Designing a minibinder against a Flavobacteriaceae peptidase C-terminal domain protein

The chemical problem at this site is to satisfy several kinds of surface at once. Leucine, isoleucine and tryptophan side chains offer nonpolar area to bury, but they lie among carboxylates, amides and backbone groups that need polar partners if they are to give up water. The target is a Flavobacteriaceae protein containing an archaeal/bacterial peptidase C-terminal domain, and the binder is a 68-residue miniprotein that meets it with two helices.

Target sequence: MKKITCLIAFLTLIHLTSFGQNTCATAQSITAGVYTVSAVNGTQVPSPVCAQNGTGATAGEWYAYTPAEDVHVTVTSDLAQNAGGDTRVHVYNGTCAALNCVAGDDDSGVITGTSGTSYLSVVQFEATAGTTYYIAFDNKWNSNGFDFELLEDEPLPAIQNQNHWNSI

Starting binder: SQLERDIRTFEYYANKFDYYYNNYAYWAERFARDPGSRYYDKKAAFYLYMLYEYRRKAKKTLKKIRAQ

The predicted pose of the binder on its target:
């Protein structure tokens, strides 16, 4: 057992292989990074619906995220390798027994397929250090696999603060 | 020089960040006054996404400059 395991883990942080879990209660814990969803086939359908276009999904893939610091979070399937894809995502706080919508998105991506339209998802929210957020993709449109990325950024200063240049 | 190119790149990203920040602030204020507006929400969200992207690019370039 060599330090290669730590180096391999470090070298694979760009693209972490993760299997989404069938239910909120069994959600895979994740950190910032890129993840592969092989298919959307978990047994718990995300509810309530936080994203656009209402009910109708039959499956979900569940992830749990607990930031170490207050951060601005972006969860995006709007990645070049997903071109032509169609995804939907919900973000919750609370507990798996009483989920509350924090954010959701269906089709705010900008990476387009051959039709010139993107159906990929970009959701953003402010996360509080130590709070667990549940991130769930559903199969409203299809069950095909895709990659997603979780990005963390230092929050902006308040909008009325004209020193936003200092946040660089 | 590489330093000169990196300074130009930083200025470009910083100016883009400022552009997207000011537009975000504009649409976020509209959304705050009308929180039911899907249109204002989507506009604010777009500019928020872009400002964070350009801030990341600017920070990365500044690191390169400081390392030289």
């Amino acid at each position: 057992m060599k330090k290669i395991t730590c180096l391999i883990a470090f070298l694979t942080l760009i693209h972490l292989t993760s299997f989404g879990q069938n239910t909120c209660a069994t959600a895979q814990s994740i950190t910032a990074g890129v993840y592969t969803v092989s298919a959307v086939n978990g047994t718990q359908v995300p509810s309530p619906v936080c994203a656009q276009n209402g009910t109708g999904a039959t499956a979900g893939e569940w992830y749990a995220y607990t930031p170490a610091e207050d951060v601005h979070v972006t969860v995006t399937s709007d990645l070049a390798q997903n071109a032509g894809g169609d995804t939907r995502v919900h973000v919750y706080n609370g507990t798996c027994a009483a989920l509350n919508c924090v954010a959701g998105d269906d089709d705010s991506g900008v990476i387009t397929g051959t039709s010139g339209t993107s159906y990929l998802s970009v959701v953003q929210f402010e996360a509080t250090a130590g709070t667990t957020y549940y991130i769930a993709f559903d199969n409203k449109w299809n069950s095909n696999g895709f990659d997603f990325e979780l990005l963390e950024d230092e929050p902006l200063p308040a909008i009325q603060n004209q020193n936003h240049w200092n946040s660089i | 020089s590489q330093l000169e190119r990196d300074i130009r790149t930083f200025e470009y990203y910083a100016n883009k960040f400022d552009y997207y920040y000011n537009n975000y602030a504009y649409w976020a204020e509209r959304f705050a006054r009308d929180p039911g507006s899907r249109y204002y929400d989507k506009k604010a969200a777009f500019y928020l996404y872009m400002l964070y992207e350009y801030r990341r690019k600017a920070k990365k370039t500044l690191k390169k400059i400081r390392a030289q």

All structures and changes in binding described here are a model's predictions, and none has been measured. Each mutant is made from the best design so far and compared with it.

1. Y21K underperforms the starting design in silico by a wide margin. Tyr21, on the binder's first helix, lies against the target's Leu156 and His164. Lysine replaces that broad ring with a flexible, charged chain, and the model finds no reliable placement for the mutant. Lost packing may matter in this particular sequence, but we have no trustworthy new contacts to inspect. The starting design stays.

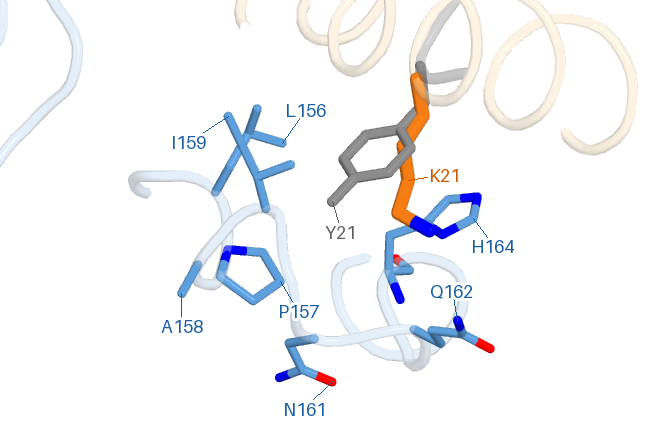
Y21K overlaid on the earlier pose near target Leu156, Ile159 and His164, with the old side chain gray, the new one orange and target residues blue. Throughout, dashed lines are the polar contacts of just the one model drawn; the text follows the consensus of the predictions, so the two can differ.

2. Y52D/R55Q comes out far behind in the prediction and is dropped. Both positions are on the second helix. The binder's Tyr52 packs against the target's His72, Asp153 and Leu156 and hydrogen-bonds to the Leu156 backbone. Its Arg55 hydrogen-bonds to target Ser167 and the backbone of Glu154. The mutant has no dependable pose. Removing a ring and a positive charge while adding a carboxylate beside an acidic patch could all contribute.

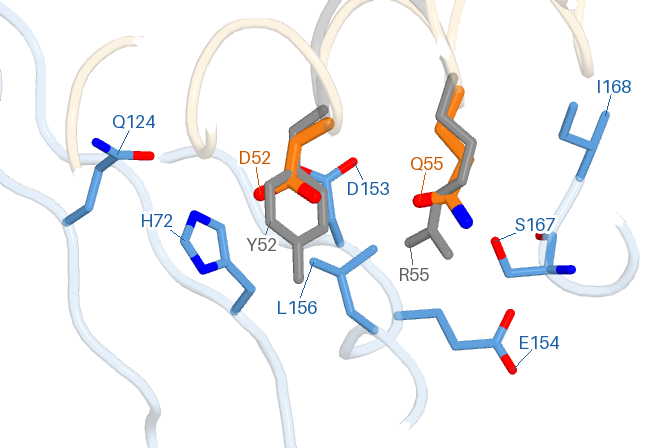
Y52D/R55Q overlaid on the earlier pose, with target His72, Asp153, Glu154, Leu156 and Ser167.

3. Y52S/K59R is expected to reduce affinity sharply, and the model cannot dock it with confidence. Lys59, further along the second helix, forms a salt bridge with target Glu154 and touches Ile168. Arginine preserves its charge, whereas serine cannot fill the space of Tyr52. That makes the lost ring the likelier cause, although neither mutation is tested alone. We keep the starting design.

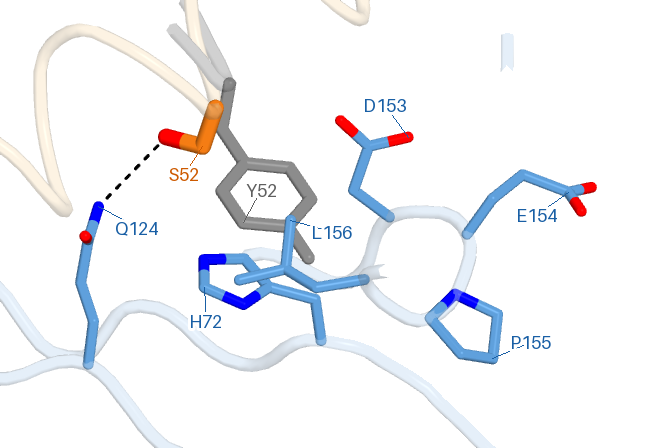
Y52S beside target His72, Gln124, Asp153 and Leu156.

4. E53R outperforms the starting design in silico and becomes the best design so far. Glu53, on the second helix, has no persistent contact with the target, and Arg53 only grazes the target's Val110. So slight a contact hardly explains the gain. One possibility is that reversing the charge suits an acidic target surface even without a direct salt bridge.

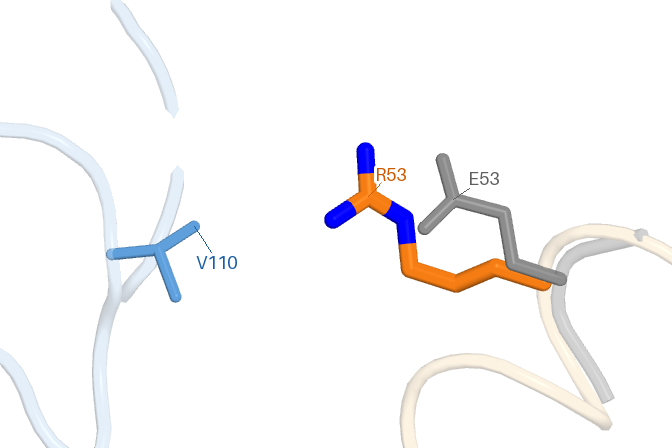
E53R with target Val110.

5. Y49N leaves the prediction essentially level and is not adopted. In the best design so far, Tyr49 of the second helix rests on the target's Thr74 and Val122 and hydrogen-bonds to Asp78. Asparagine gives up all of these, retaining the hydrogen bond from the binder's backbone to target Gln124. Visible contacts can evidently disappear at little predicted cost.

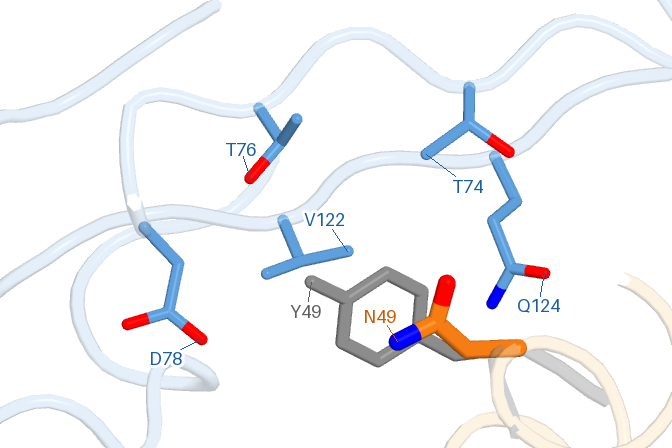
Y49N among target Thr74, Asp78, Val122 and Gln124.

6. Y24S is expected to hurt badly and is discarded. Tyr24, on the first helix, covers the target's Leu156 and Ile159, while serine just brushes Ile159. The binder shifts, and its second helix loses the contacts of Arg55 with target Ser167 and the salt bridge from Lys59 to target Glu154. We can infer that this ring both buries nonpolar surface and helps position the whole binder.

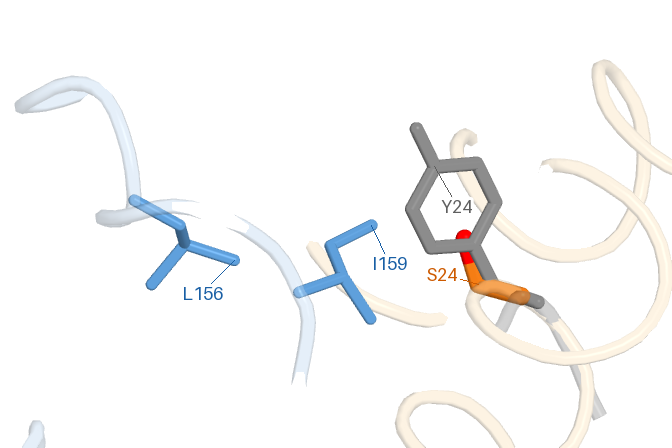
Y24S with target Leu156 and Ile159.

7. Y24D/L51S falls far behind in the prediction, with no credible complex. Tyr24 and Leu51 reach the target's Leu156 from different binder helices, and both are replaced by short polar residues. This presumably strips the leucine of much of its cover. Since Y24S is already very damaging alone, we learn little about Leu51 itself. Both original residues stay.

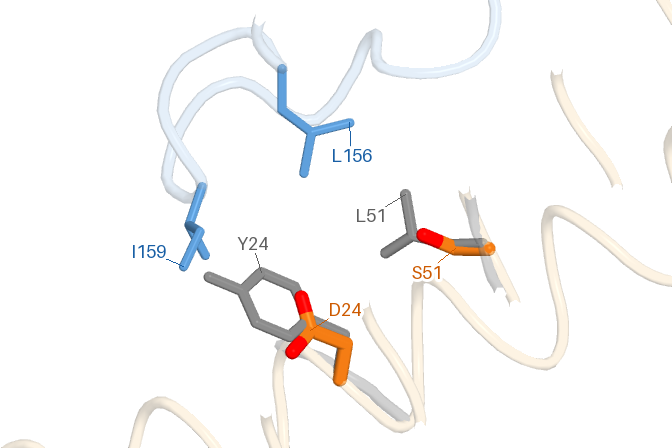
Y24D/L51S overlaid on the earlier pose, next to target Leu156 and Ile159.

8. K42R makes no appreciable difference in silico. In the best design so far, Lys42 of the second helix only skims the target's Asp107 and Ser108, whereas arginine forms a salt bridge with Asp107. An ion pair at the rim of an interface competes with water, which may be why this one adds so little. Lysine is retained.

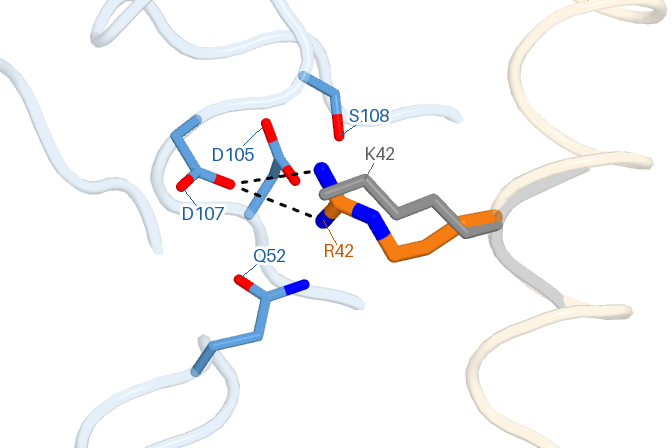
K42R near target Asp105, Asp107 and Ser108.

9. Y49S underperforms heavily in silico and is set aside. Like asparagine, serine loses the tyrosine's contacts with target Thr74, Val122 and Asp78 and keeps the backbone bond to Gln124. Elsewhere, binder Asp18 loses its hydrogen bond to target Trp165, and binder Tyr21 gains one to the backbone of target Ile159. Loss of the ring cannot be the whole explanation, because Y49N is tolerated. The local contacts do not tell us why the two differ.

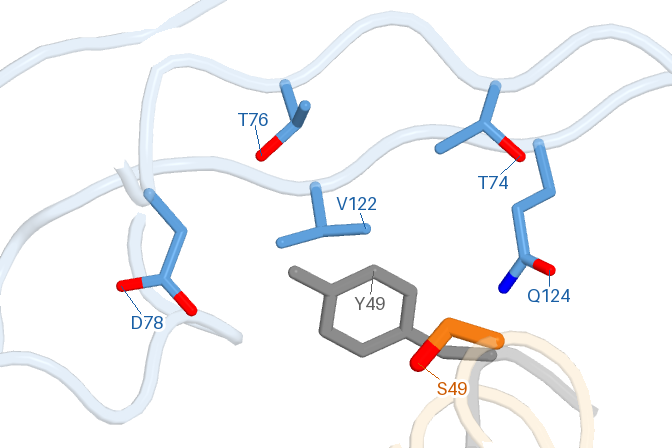
Y49S among target Thr74, Asp78, Val122 and Gln124.

10. R56N is expected to reduce affinity, so arginine stays. Arg56, on the second helix, packs against the target's Asp153 and forms a salt bridge with it, while the shorter, neutral asparagine manages only a hydrogen bond. Binder Ala58 gains contact with target Ile168, but the bond from binder Asp18 to target Trp165 is lost. The carboxylate seems to prefer a long, charged partner.

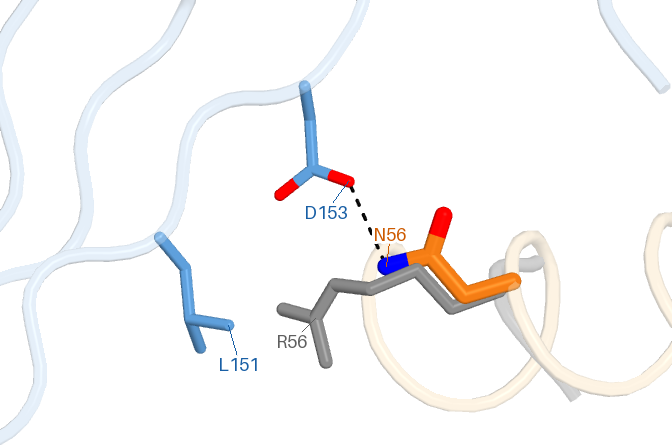
R56N with target Leu151 and Asp153.

11. Y12D/R55Q comes out far behind in the prediction and is not kept. Tyr12, on the first helix, has no lasting target contact, whereas Arg55 engages the target's Ser167, Ile168 and Glu154 backbone. The mutant's placement is unreliable, as in the other mutant carrying R55Q. That casts suspicion on the loss of arginine, but an aspartate at position 12 could also destabilize the binder's helix.

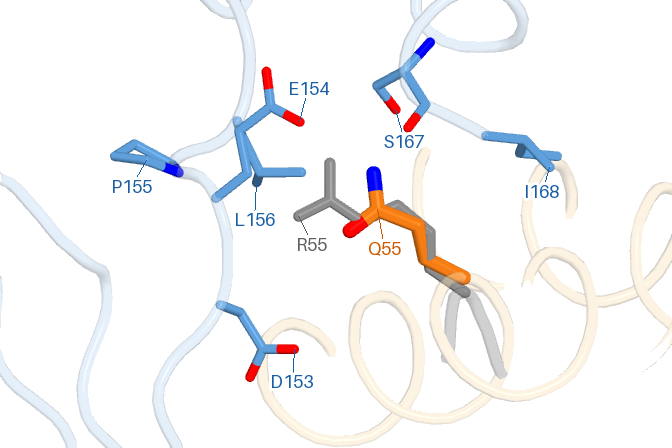
R55Q overlaid on the earlier pose, with target Glu154, Ser167 and Ile168.

12. R38Q is expected neither to help nor to hurt. Arg38, on the second helix, makes only a glancing contact with the target's loop residue Gln52, and glutamine makes no steady contact at all. This peripheral position appears not to need a positive charge. The best design so far is unchanged.

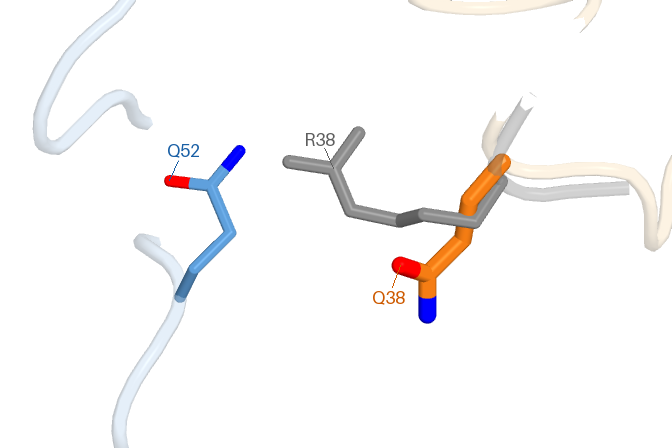
R38Q with target Gln52.

13. K42D/L51K is expected to cut affinity severely, and no convincing pose emerges. The binder's Lys42 lies near target Asp107, so an aspartate there could be repelled. Lysine at position 51 puts a charge where leucine packs against the target's Leu156. Either mismatch could be responsible, and neither mutation is carried forward.

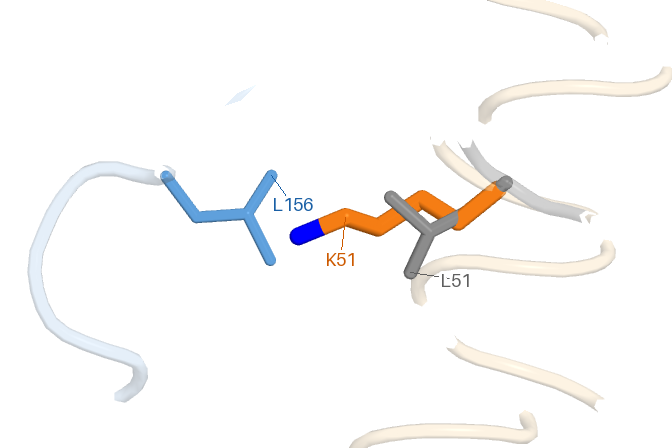
L51K overlaid on the earlier pose beside target Leu156.

14. N15S/R56K underperforms by a large margin in silico and is dropped. On the first helix, serine loses the faint contact of Asn15 with target Trp165. Lys56 keeps the positive charge but not the salt bridge, merely grazing target Leu151, Glu152 and Asp153. Binder Tyr24 also comes off target Leu156, while binder Ala58 gains contact with target Ile168. Together with R56N, this suggests that arginine's reach and flat guanidinium group matter, though N15S may share the blame.

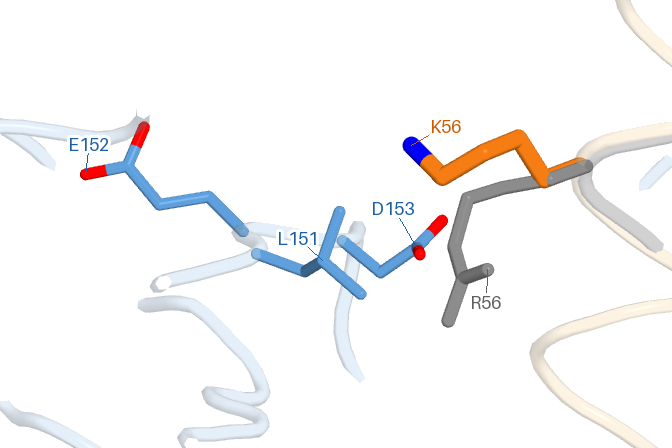
R56K near target Leu151, Glu152 and Asp153.

15. Y21K/R38Y comes out ahead in the prediction and becomes the best design so far, with E53R retained. In place of the tyrosine's packing on target Leu156 and His164, Lys21 hydrogen-bonds to the backbone of target Ile159 and lies against Gln160. Tyr38, like the arginine before it, hardly touches target Gln52. The pose shifts: binder Phe10 and Phe17 leave the target's Ile168 for Trp165, Phe17 also reaches Ile159, and binder Asp18 loses its bond to target His164. The new aromatic packing may underlie the gain. Recall that Y21K alone does very poorly in the starting design. Here it is accompanied by both Arg53 and Tyr38, so its effect appears to depend on context, and no single mutation can take the credit.

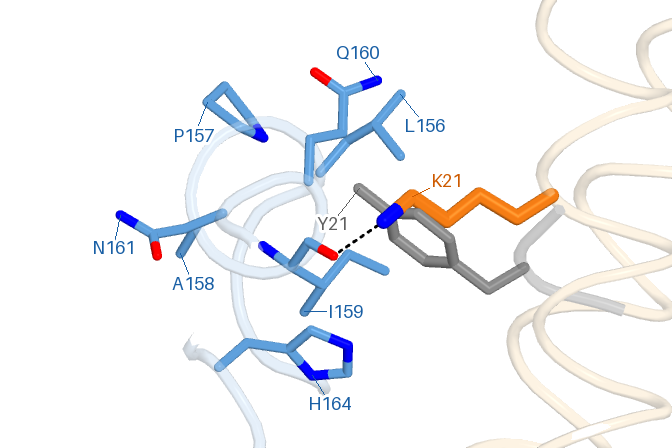
Y21K with target Leu156, Ile159, Gln160 and His164.

16. R53I is expected to hurt greatly, leaving the model without a trustworthy pose. Arg53 has only a marginal contact with target Val110, so lost packing is an unlikely explanation. Isoleucine removes the positive charge and puts a branched, nonpolar group at a largely exposed position. As arginine also does better than glutamate here, a broader electrostatic role is plausible. Arg53 stays.

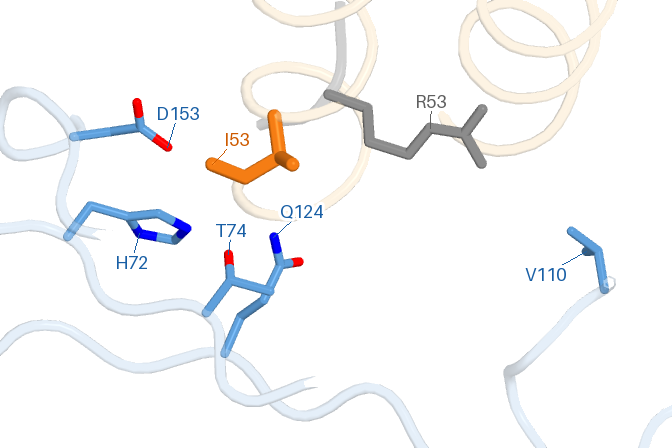
R53I with target His72, Thr74, Val110, Gln124 and Asp153.

17. A14P/K21R comes out well behind in the prediction, a large loss with no reliable complex. Ala14 only lightly touches target Trp165, but it sits within the first helix, where proline removes a backbone hydrogen-bond donor and tends to cause a kink. Arginine might also fail to reproduce the bond from Lys21 to the backbone of target Ile159. Proline is the more obvious suspect, though the pair cannot be separated. Neither is kept.

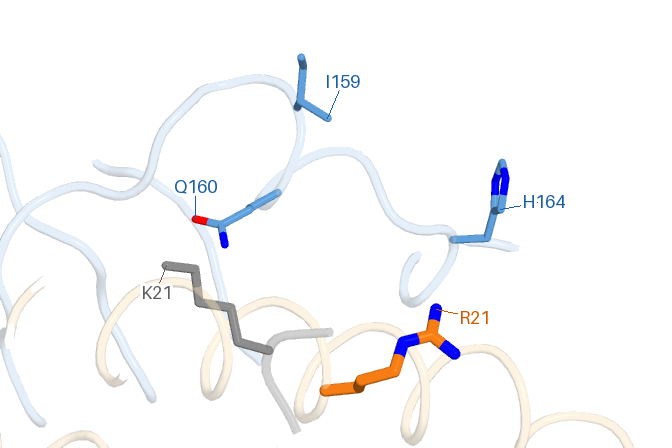
K21R near target Ile159, Gln160 and His164.

The best design overall is mutant 15, which carries Y21K/R38Y/E53R. It far outperforms the starting design in silico, and its interface is predicted with confidence.

Final binder: SQLERDIRTFEYYANKFDYYKNNYAYWAERFARDPGSYYYDKKAAFYLYMLYRYRRKAKKTLKKIRAQ

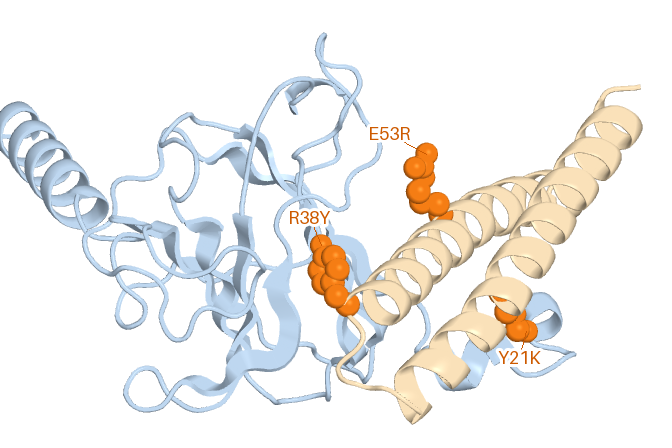
The final complex, with the target pale blue, the binder pale orange and the side chains that differ from the start shown as orange spheres.

What, then, does this target want? The predictions favor large nonpolar side chains over its Leu156, Ile159 and Trp165. In the final binder, Tyr24, Leu48 and Tyr52 cover Leu156, while Phe10, Phe17, Ala58 and Leu62 gather around Trp165. The evidence is most direct for Tyr24. Tyr52, which also hydrogen-bonds to the target's backbone, is changed only alongside other residues, and the rest of that group is never varied.

Around this core, the predictions favor long, positively charged side chains. Binder Arg56 pairs with target Asp153, binder Arg55 and Lys59 pair with target Glu154, and arginine is preferred at binder position 53 despite scant contact. Lys21 suits the backbone of target Ile159 in the final sequence, though not in the starting one. Binder position 38 is permissive, position 42 accepts lysine or arginine, and position 49 tolerates asparagine but not serine. The predictions argue against small or charged replacements at binder positions 24, 51 and 52, against giving up the arginines at 53, 55 and 56, and, more tentatively, against new carboxylates facing the target's acidic residues or proline within a helix.